The binder covers a largely nonpolar surface of a DUF2282 domain-containing protein from Pseudomonadota, made up of strands, two loops rich in glycine and alanine, and the edge of a helix. The binder itself is a helical miniprotein of 90 residues.

Target sequence: MPFLRDTLVALTLVASTIAMASADTLKFEGVAAIAAGAINPPNPVEGCNRAKQDAEQKAVNAGTKGLASWDRLSVDSDCSLSPQGATGVGFFYIFKARGNFIK

Starting binder: MSEAERERIMYILGYALDLVAAGDPEGALRYLLRVVREGDSIDAMYEIFLRQVENFEEARGLFPPDEARELEEAMEILDRILREVIREVR

Predicted starting complex, target first:
Amino acid sequence: MPFLRDTLVALTLVASTIAMASADTLKFEGVAAIAAGAINPPNPVEGCNRAKQDAEQKAVNAGTKGLASWDRLSVDSDCSLSPQGATGVGFFYIFKARGNFIK
Amino acid sequence: MSEAERERIMYILGYALDLVAAGDPEGALRYLLRVVREGDSIDAMYEIFLRQVENFEEARGLFPPDEARELEEAMEILDRILREVIREVR
């Protein structure tokens, strides 16, 4: 029965790994605005952090236990950035973050 | 209005607002007078500006309060400047 014992050990390790990685979570999206324009572009670290703080506040209000992870919303950041309106230049920019929070 | 025209007007307004926010409202006035003299519509600029004020009011709660106030103050100054440009070209 050596193959059965080896199979059972492998399945146990996989099941344990899956169980640890599959904690119940809720998603919350945070949104923040930063004043910026053609000359003074938005500070991306500041905008992203404010959006994350907004997501965290929503998660606290829903009674969650803590942050598990951030989704990656852009190539270079956890956050996405959009200019206000359709033009790519405006009076302010909107940042979004989306987090997974432990129930 | 074409997409290119709207995009240019947004750049003009954003540049003027940045001058106001940097403490140079006279520079913003000179810039906007030059732009209108060179052929851009002051009426289209003011219409688009008012739309941006509405967009700001809808998004106000997404700003820290100090930042919202500073942007609002800059937009109020730009409003007066745009009204002066309108007066100058009539």
């Amino acid at each position: 029965m050596p193959f059965l014992r080896d199979t059972l050990v492998a399945l146990t390790l996989v099941a344990s790994t899956i169980a640890m990685a599959s904690a119940d979570t809720l998603k919350f999206e945070g949104v923040a605005a930063i004043a910026a324009g053609a000359i003074n572009p938005p500070n991306p670290v500041e905008g992203c952090n404010r959006a994350k703080q907004d997501a965290e506040q929503k998660a606290v209000n829903a009674g969650t236990k803590g942050l598990a992870s951030w989704d990656r919303l852009s190539v270079d950041s956890d956050c996405s950035l959009s200019p206000q309106g359709a033009t790519g230049v405006g009076f302010f920019y909107i940042f979004k973050a989306r987090g997974n929070f432990i129930k | 209005m074409s997409e290119a025209e709207r995009e240019r007007i947004m750049y003009i307004l954003g540049y003027a607002l940045d001058l106001v926010a940097a403490g140079d409202p006279e520079g913003a006035l000179r810039y906007l007078l030059r732009v209108v003299r060179e052929g851009d519509s002051i009426d289209a600029m003011y219409e688009i500006f008012l739309r941006q004020v509405e967009n700001f009011e809808e998004a106000r709660g997404l700003f820290p309060p100090d930042e919202a106030r500073e942007l609002e103050e800059a937009m109020e100054i730009l409003d007066r400047i745009l009204r002066e440009v309108i007066r100058e070209v009539r």

All structures and binding outcomes described here come from computer prediction, not from laboratory measurement. Each candidate is made from the incumbent, the best design so far, and compared with it.

## Candidate 1: P64L

The binder's Pro64 sits in a loop and rests against the target's Arg50. What does P64L do?

It is predicted to strengthen binding, and the candidate becomes the incumbent. Leu64 keeps the same partner, while the binder's Asp18 gains a hydrogen bond to the backbone of target Asn40. Leucine may free the loop from proline's constraint or better cover the nonpolar stem of the arginine.

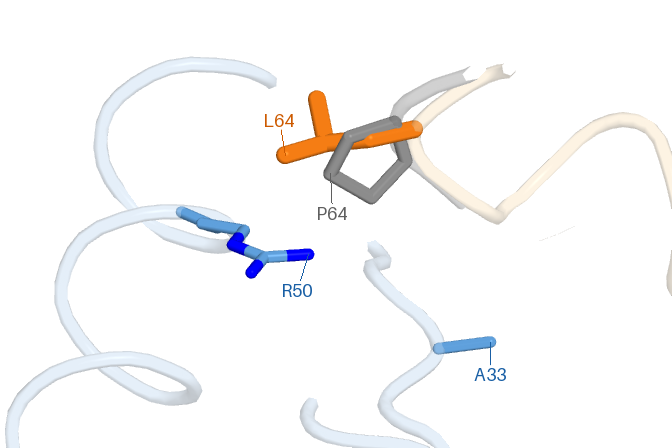
P64L near target Ala33 and Arg50, with the old side chain gray, the new one orange and target residues blue. Dashes in these pictures mark polar contacts in a single prediction; the text follows the consensus of the predictions, so the two can differ.

## Candidate 2: L17F

Leu17, in the binder's first helix, lies against target Phe91. How does the aromatic change L17F fare?

It underperforms in silico and is dropped. Phe17 still meets Phe91, and binder Leu78 now does too, but binder Met10 loses target Gly90. The bulkier ring may shift how the helix sits.

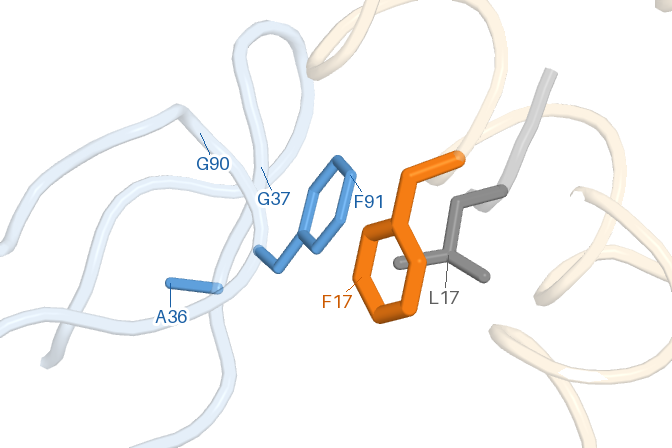
L17F with target Gly37, Gly90 and Phe91.

## Candidate 3: L71Y

In the fourth helix, binder Leu71 touches target Ala35 and Phe92. What follows from L71Y?

The candidate scores below the incumbent. Tyr71 keeps both partners, reaches target Phe91 and hydrogen-bonds to its backbone, but binder Met75 loses Phe91 and binder Arg6 loses target Ala86. The new bond probably comes at the cost of crowding.

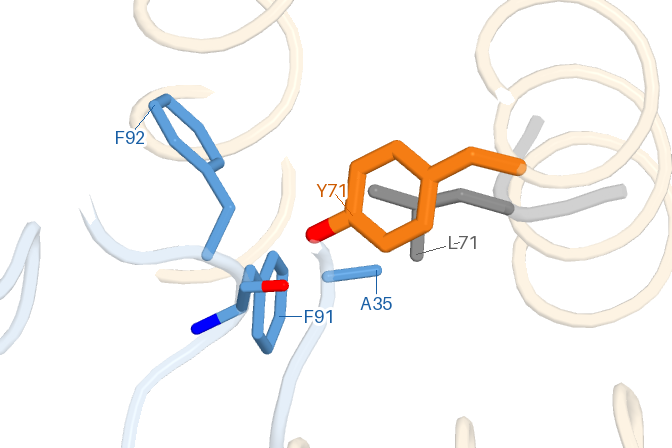
L71Y with target Ala35, Phe91 and Phe92.

## Candidate 4: M10R and E47R

Binder Met10 lies against target Ala86 and Gly90, while binder Glu47 has no lasting target contact. What happens with M10R and E47R?

The pair is predicted to be deleterious. Arg10 retains only Ala86, binder Arg6 loses that residue, and Arg47 stays clear of the target. Positive charge may suit this loop poorly, though either change could be responsible.

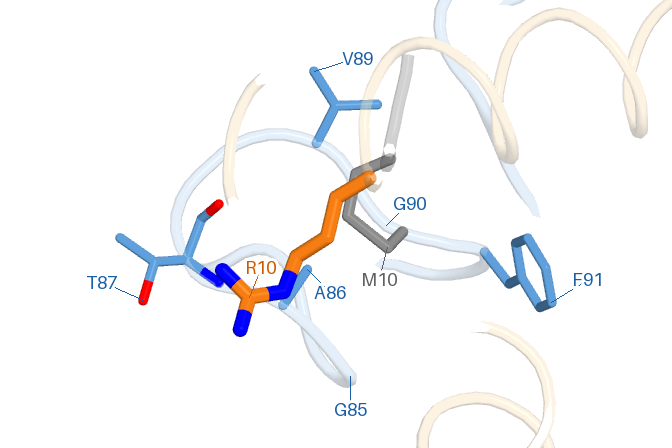
M10R beside the target loop, including Ala86, Thr87 and Gly90.

## Candidate 5: G14S

Gly14, in the binder's first helix, only grazes target Gly37, Ala38 and Phe91. What is the effect of G14S?

This candidate outperforms the incumbent in silico and replaces it. Ser14 hydrogen-bonds to the backbones of target Ala38 and Gly90, and binder Met10 gains Phe91. Serine seems small enough to fit between the target's two loops and polar enough to link them.

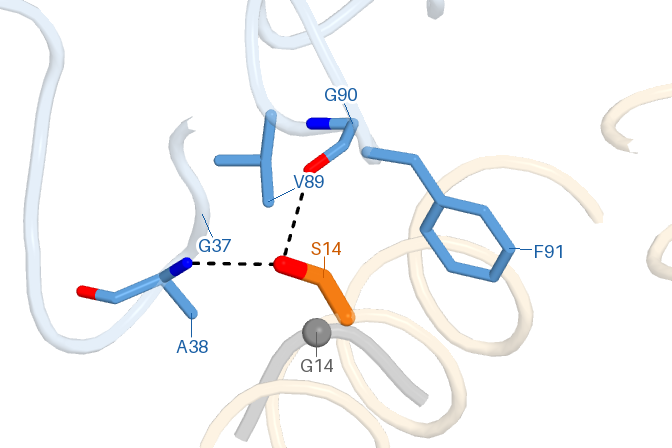
G14S with target Gly37, Ala38, Gly90 and Phe91.

## Candidate 6: L64M

Binder Leu64 leans on target Arg50. Does L64M make a difference?

It is predicted to be neutral, so leucine stays. Met64 contacts the same arginine, suggesting that the two nonpolar side chains serve equally well. Binder Glu67 picks up target Ile34 and Ala35, with no evident gain.

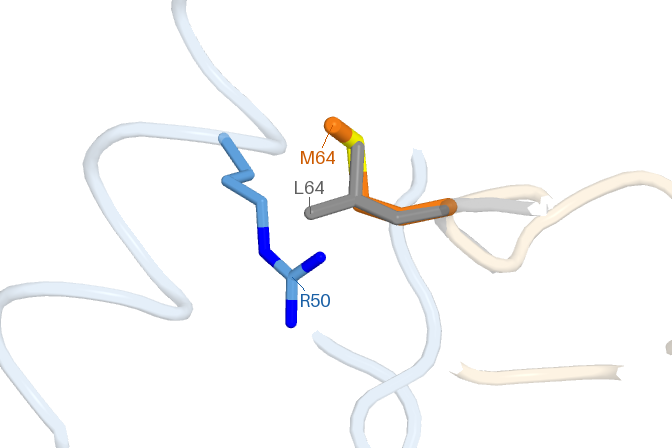
L64M beside target Arg50.

## Candidate 7: Q52Y and F56L

In the third helix, binder Gln52 touches target Phe91, and binder Phe56 just brushes target Phe92. How do Q52Y and F56L fare together?

They score far below the incumbent. Tyr52 adds target Gln84 and Leu56 settles against Phe92, so the contacts do not explain the drop. Phe56 might support the binder's own fold, but the tyrosine could equally be at fault.

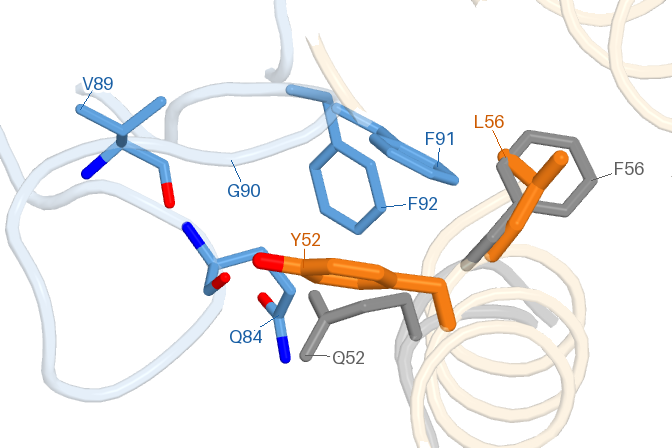
Q52Y and F56L with target Gln84, Phe91 and Phe92.

## Candidate 8: F63V

From its loop, binder Phe63 spans target Ala33, Ile34, Ala35 and Phe92. What does F63V do?

It is predicted to weaken binding greatly and is discarded. Val63 reaches only Ala33, and neighboring binder Leu62 no longer nestles against target Ala32 and Ala33. The large ring apparently fills this hydrophobic patch and steadies the loop along the target strand.

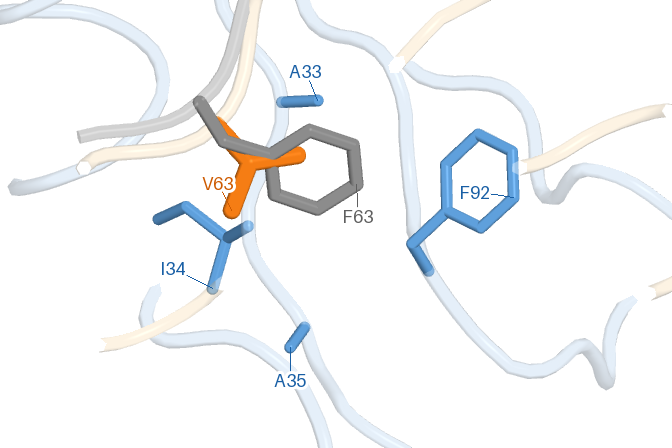
F63V with target Ala33, Ile34, Ala35 and Phe92.

## Candidate 9: M10E and A21R

Binder Met10 now touches target Gly90 and Phe91, while binder Ala21, farther along the same helix, has no regular partner. What comes of M10E with A21R?

The candidate scores above the incumbent, and both changes are carried forward. Glu10 hydrogen-bonds to target Thr87, and Arg21 reaches target Ala35. Binder Tyr11 and Ser14 also close in on target Val89. The helix may be better anchored at both positions, but neither change can be credited alone.

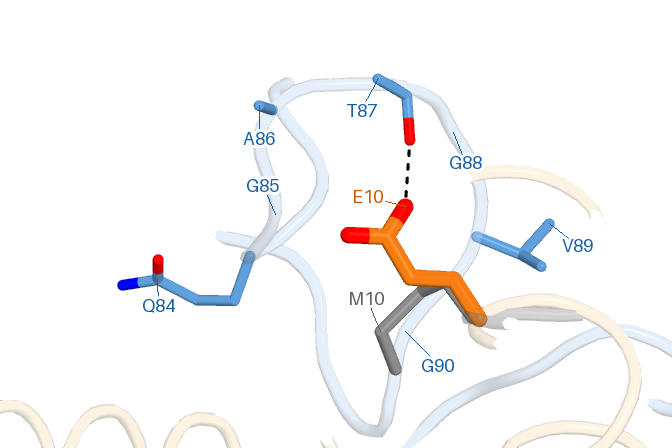
M10E beside the target loop, including Thr87, Val89 and Gly90.

## Candidate 10: S14Q and D24N

Binder Ser14 bonds to the backbones of target Ala38 and Gly90, and binder Asp24 sits in a loop without a steady target contact. What do S14Q and D24N bring?

Together they underperform in silico. Gln14 preserves the bonds and Asn24 gains no partner, but binder Asp18 and Glu67 lose their hydrogen bonds to target Asn40 and Ala35, respectively. Glutamine may be too long for the gap, although its effect is not isolated.

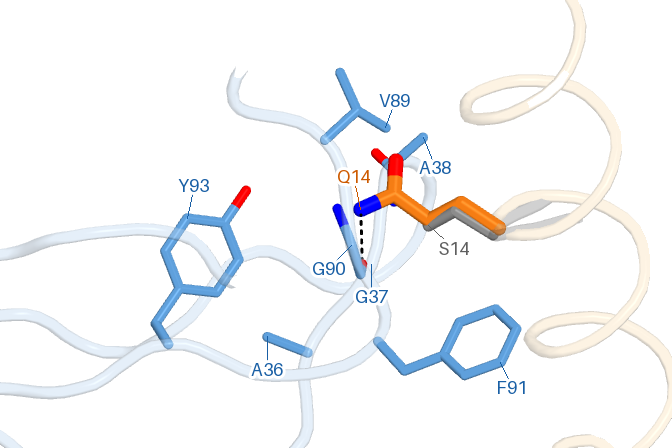
S14Q with target Gly37, Ala38, Val89 and Gly90.

## Candidate 11: R21V and L64K

Binder Arg21 contacts target Ala35, and binder Leu64 contacts target Arg50. How does R21V plus L64K compare?

The combination is predicted to weaken binding. Val21 falls short of the target, binder Glu67 loses Ala35, and Lys64 puts a positive charge beside Arg50. Lost contact and repulsion are both plausible causes.

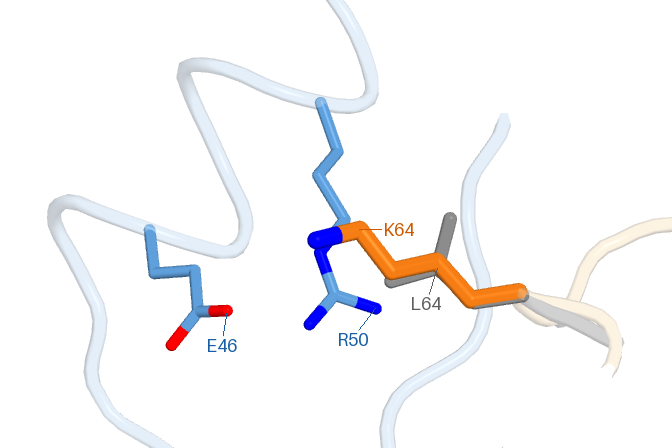
L64K near target Glu46 and Arg50.

## Candidate 12: A59D and F63I

Binder Ala59 touches target Phe92, which binder Phe63 covers along with the strand from Ala33 to Ala35. What results from A59D and F63I?

The candidate falls far below the incumbent in silico. Asp59 hydrogen-bonds to target Gln84 but brings a charge up against Phe92. Ile63 gives up Ile34 and Ala35, and binder Leu62 again loses contact with the strand. The resemblance to F63V points to the missing ring, though the aspartate may contribute.

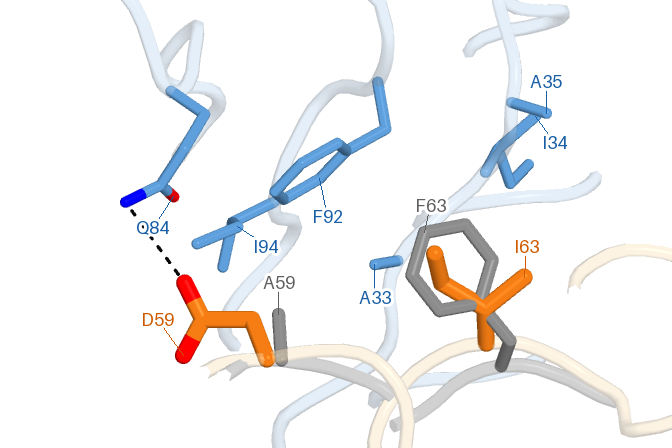
A59D and F63I with target Ala33, Ile34, Ala35, Gln84 and Phe92.

## Candidate 13: N55F and F56L

Binder Asn55 lies against target Phe92, which binder Phe56 only skims. What happens with N55F and F56L?

The pair is predicted to be strongly deleterious. Phe55 adds target Gln84, Leu56 remains marginal, and binder Ser14 loses target Val89, which hardly explains so large a drop. Both candidates containing F56L fare very poorly, hinting that Phe56 matters, but both also add a ring nearby.

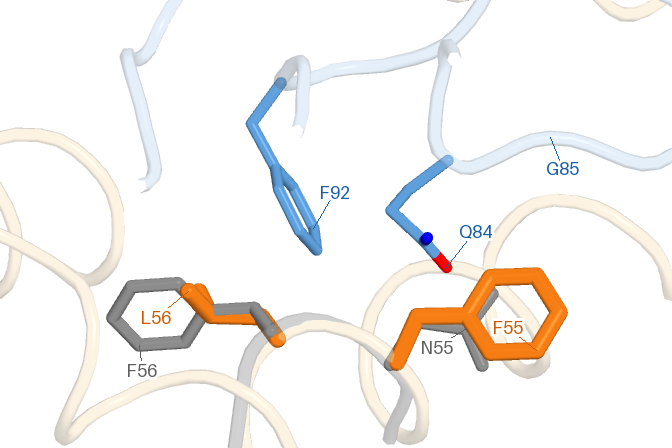
N55F and F56L with target Gln84, Gly85 and Phe92.

## Candidate 14: R6E

Early in the first helix, binder Arg6 makes glancing contact with target Thr87. Does reversing its charge with R6E matter?

The candidate scores level with the incumbent and is not kept. Glu6 touches target Ala86, and binder Glu10 bonds to that residue's backbone. This peripheral position seems to tolerate either charge.

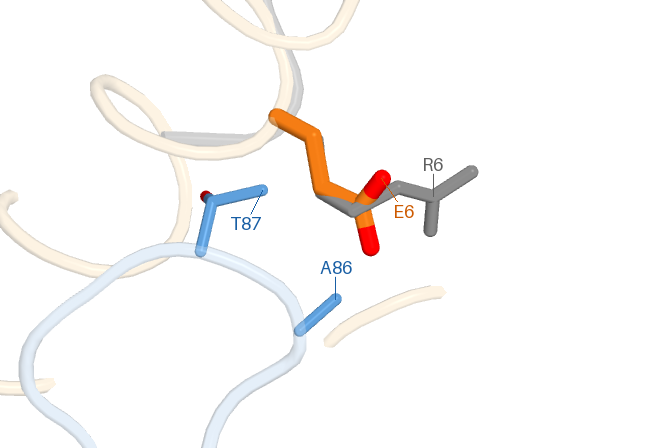
R6E with target Ala86 and Thr87.

## Candidate 15: Y15F and D18A

Binder Tyr15 rests on target Ile39, while binder Asp18 hydrogen-bonds to the backbones of target Ala38, Ile39 and Asn40. What is the effect of Y15F with D18A?

They score below the incumbent. Phe15 and Ala18 both touch Ile39, but the aspartate's bonds vanish, and binder Tyr11 and Ser14 lose target Val89. The missing carboxylate is the likelier cause, although neither change is tried alone.

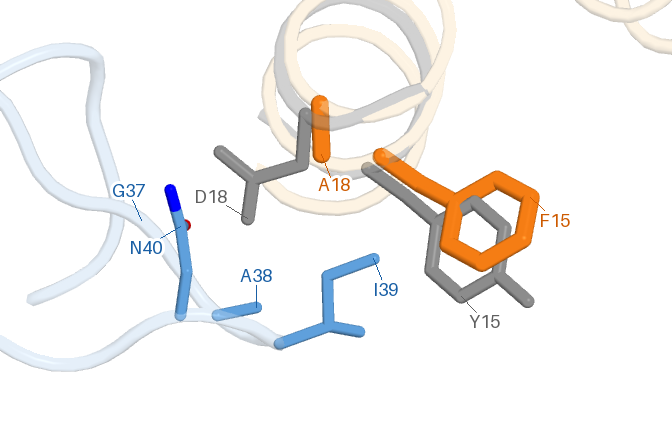
Y15F and D18A with target Gly37, Ala38, Ile39 and Asn40.

## Candidate 16: L64F

Binder Leu64 still abuts target Arg50. What does a ring do there, in L64F?

The change is predicted to be neutral, and leucine remains. Phe64 keeps the arginine contact, while binder Glu67 loses target Ala35. The position appears to accept nonpolar side chains of several shapes.

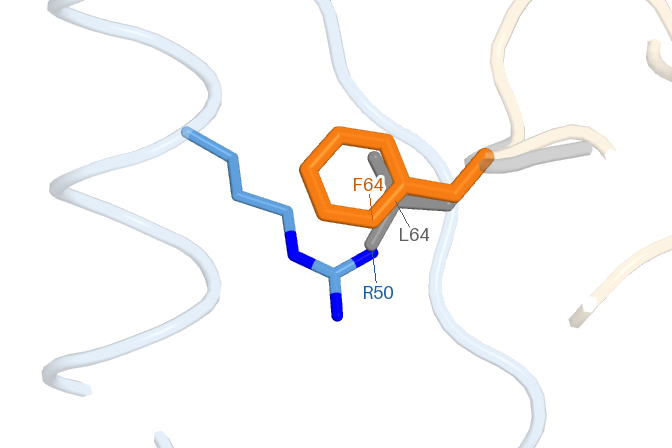
L64F beside target Arg50.

## Candidate 17: L19H

Binder Leu19, in the first helix, touches target Ile39. How does L19H fare?

It performs about as well as the incumbent in silico and is not adopted. His19 scarcely reaches Ile39, suggesting that this contact contributes little.

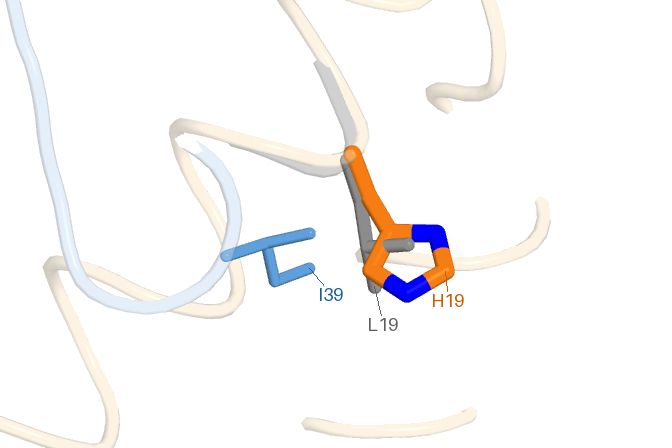
L19H beside target Ile39.

## What the target wants

The best design is candidate 9, which carries M10E, G14S, A21R and P64L and scores far above the starting binder in silico.

Final binder: MSEAERERIEYILSYALDLVRAGDPEGALRYLLRVVREGDSIDAMYEIFLRQVENFEEARGLFLPDEARELEEAMEILDRILREVIREVR

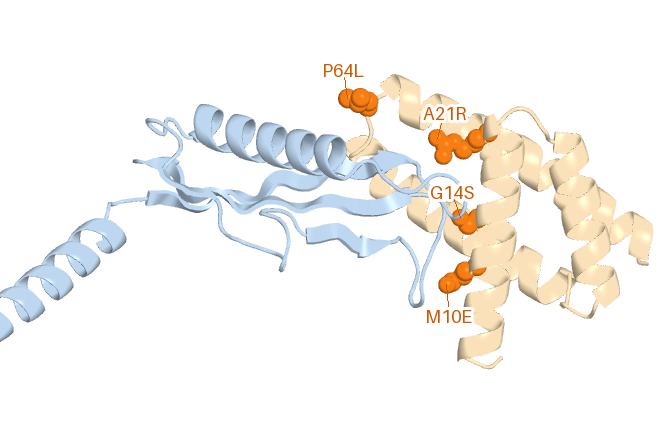
The final complex, with the target pale blue, the binder pale orange and the changed side chains as orange spheres.

The predictions favor a binder that covers the target's hydrophobic residues while hydrogen-bonding to its loop backbones. The clearest requirement is a large ring at binder position 63, over target Ala33 to Ala35 and Phe92. Leucines at binder positions 17 and 71, against target Phe91 and Phe92 respectively, are preferred to the aromatics tried.

Along the binder's first helix, the predictions favor a small hydrogen-bonding serine at 14, aspartate at 18 for the backbone of target Ala38 to Asn40, and Glu10 paired with Arg21. Beside target Arg50, binder position 64 does well with leucine, methionine or phenylalanine, while binder Glu67 supplies a salt bridge.

The predictions argue against shrinking binder Phe63 and against proline at 64. Less certainly, since these changes come in pairs, they disfavor positive charge at binder positions 10 and 64, a longer side chain at 14, and replacing Phe56 while adding rings at 52 or 55.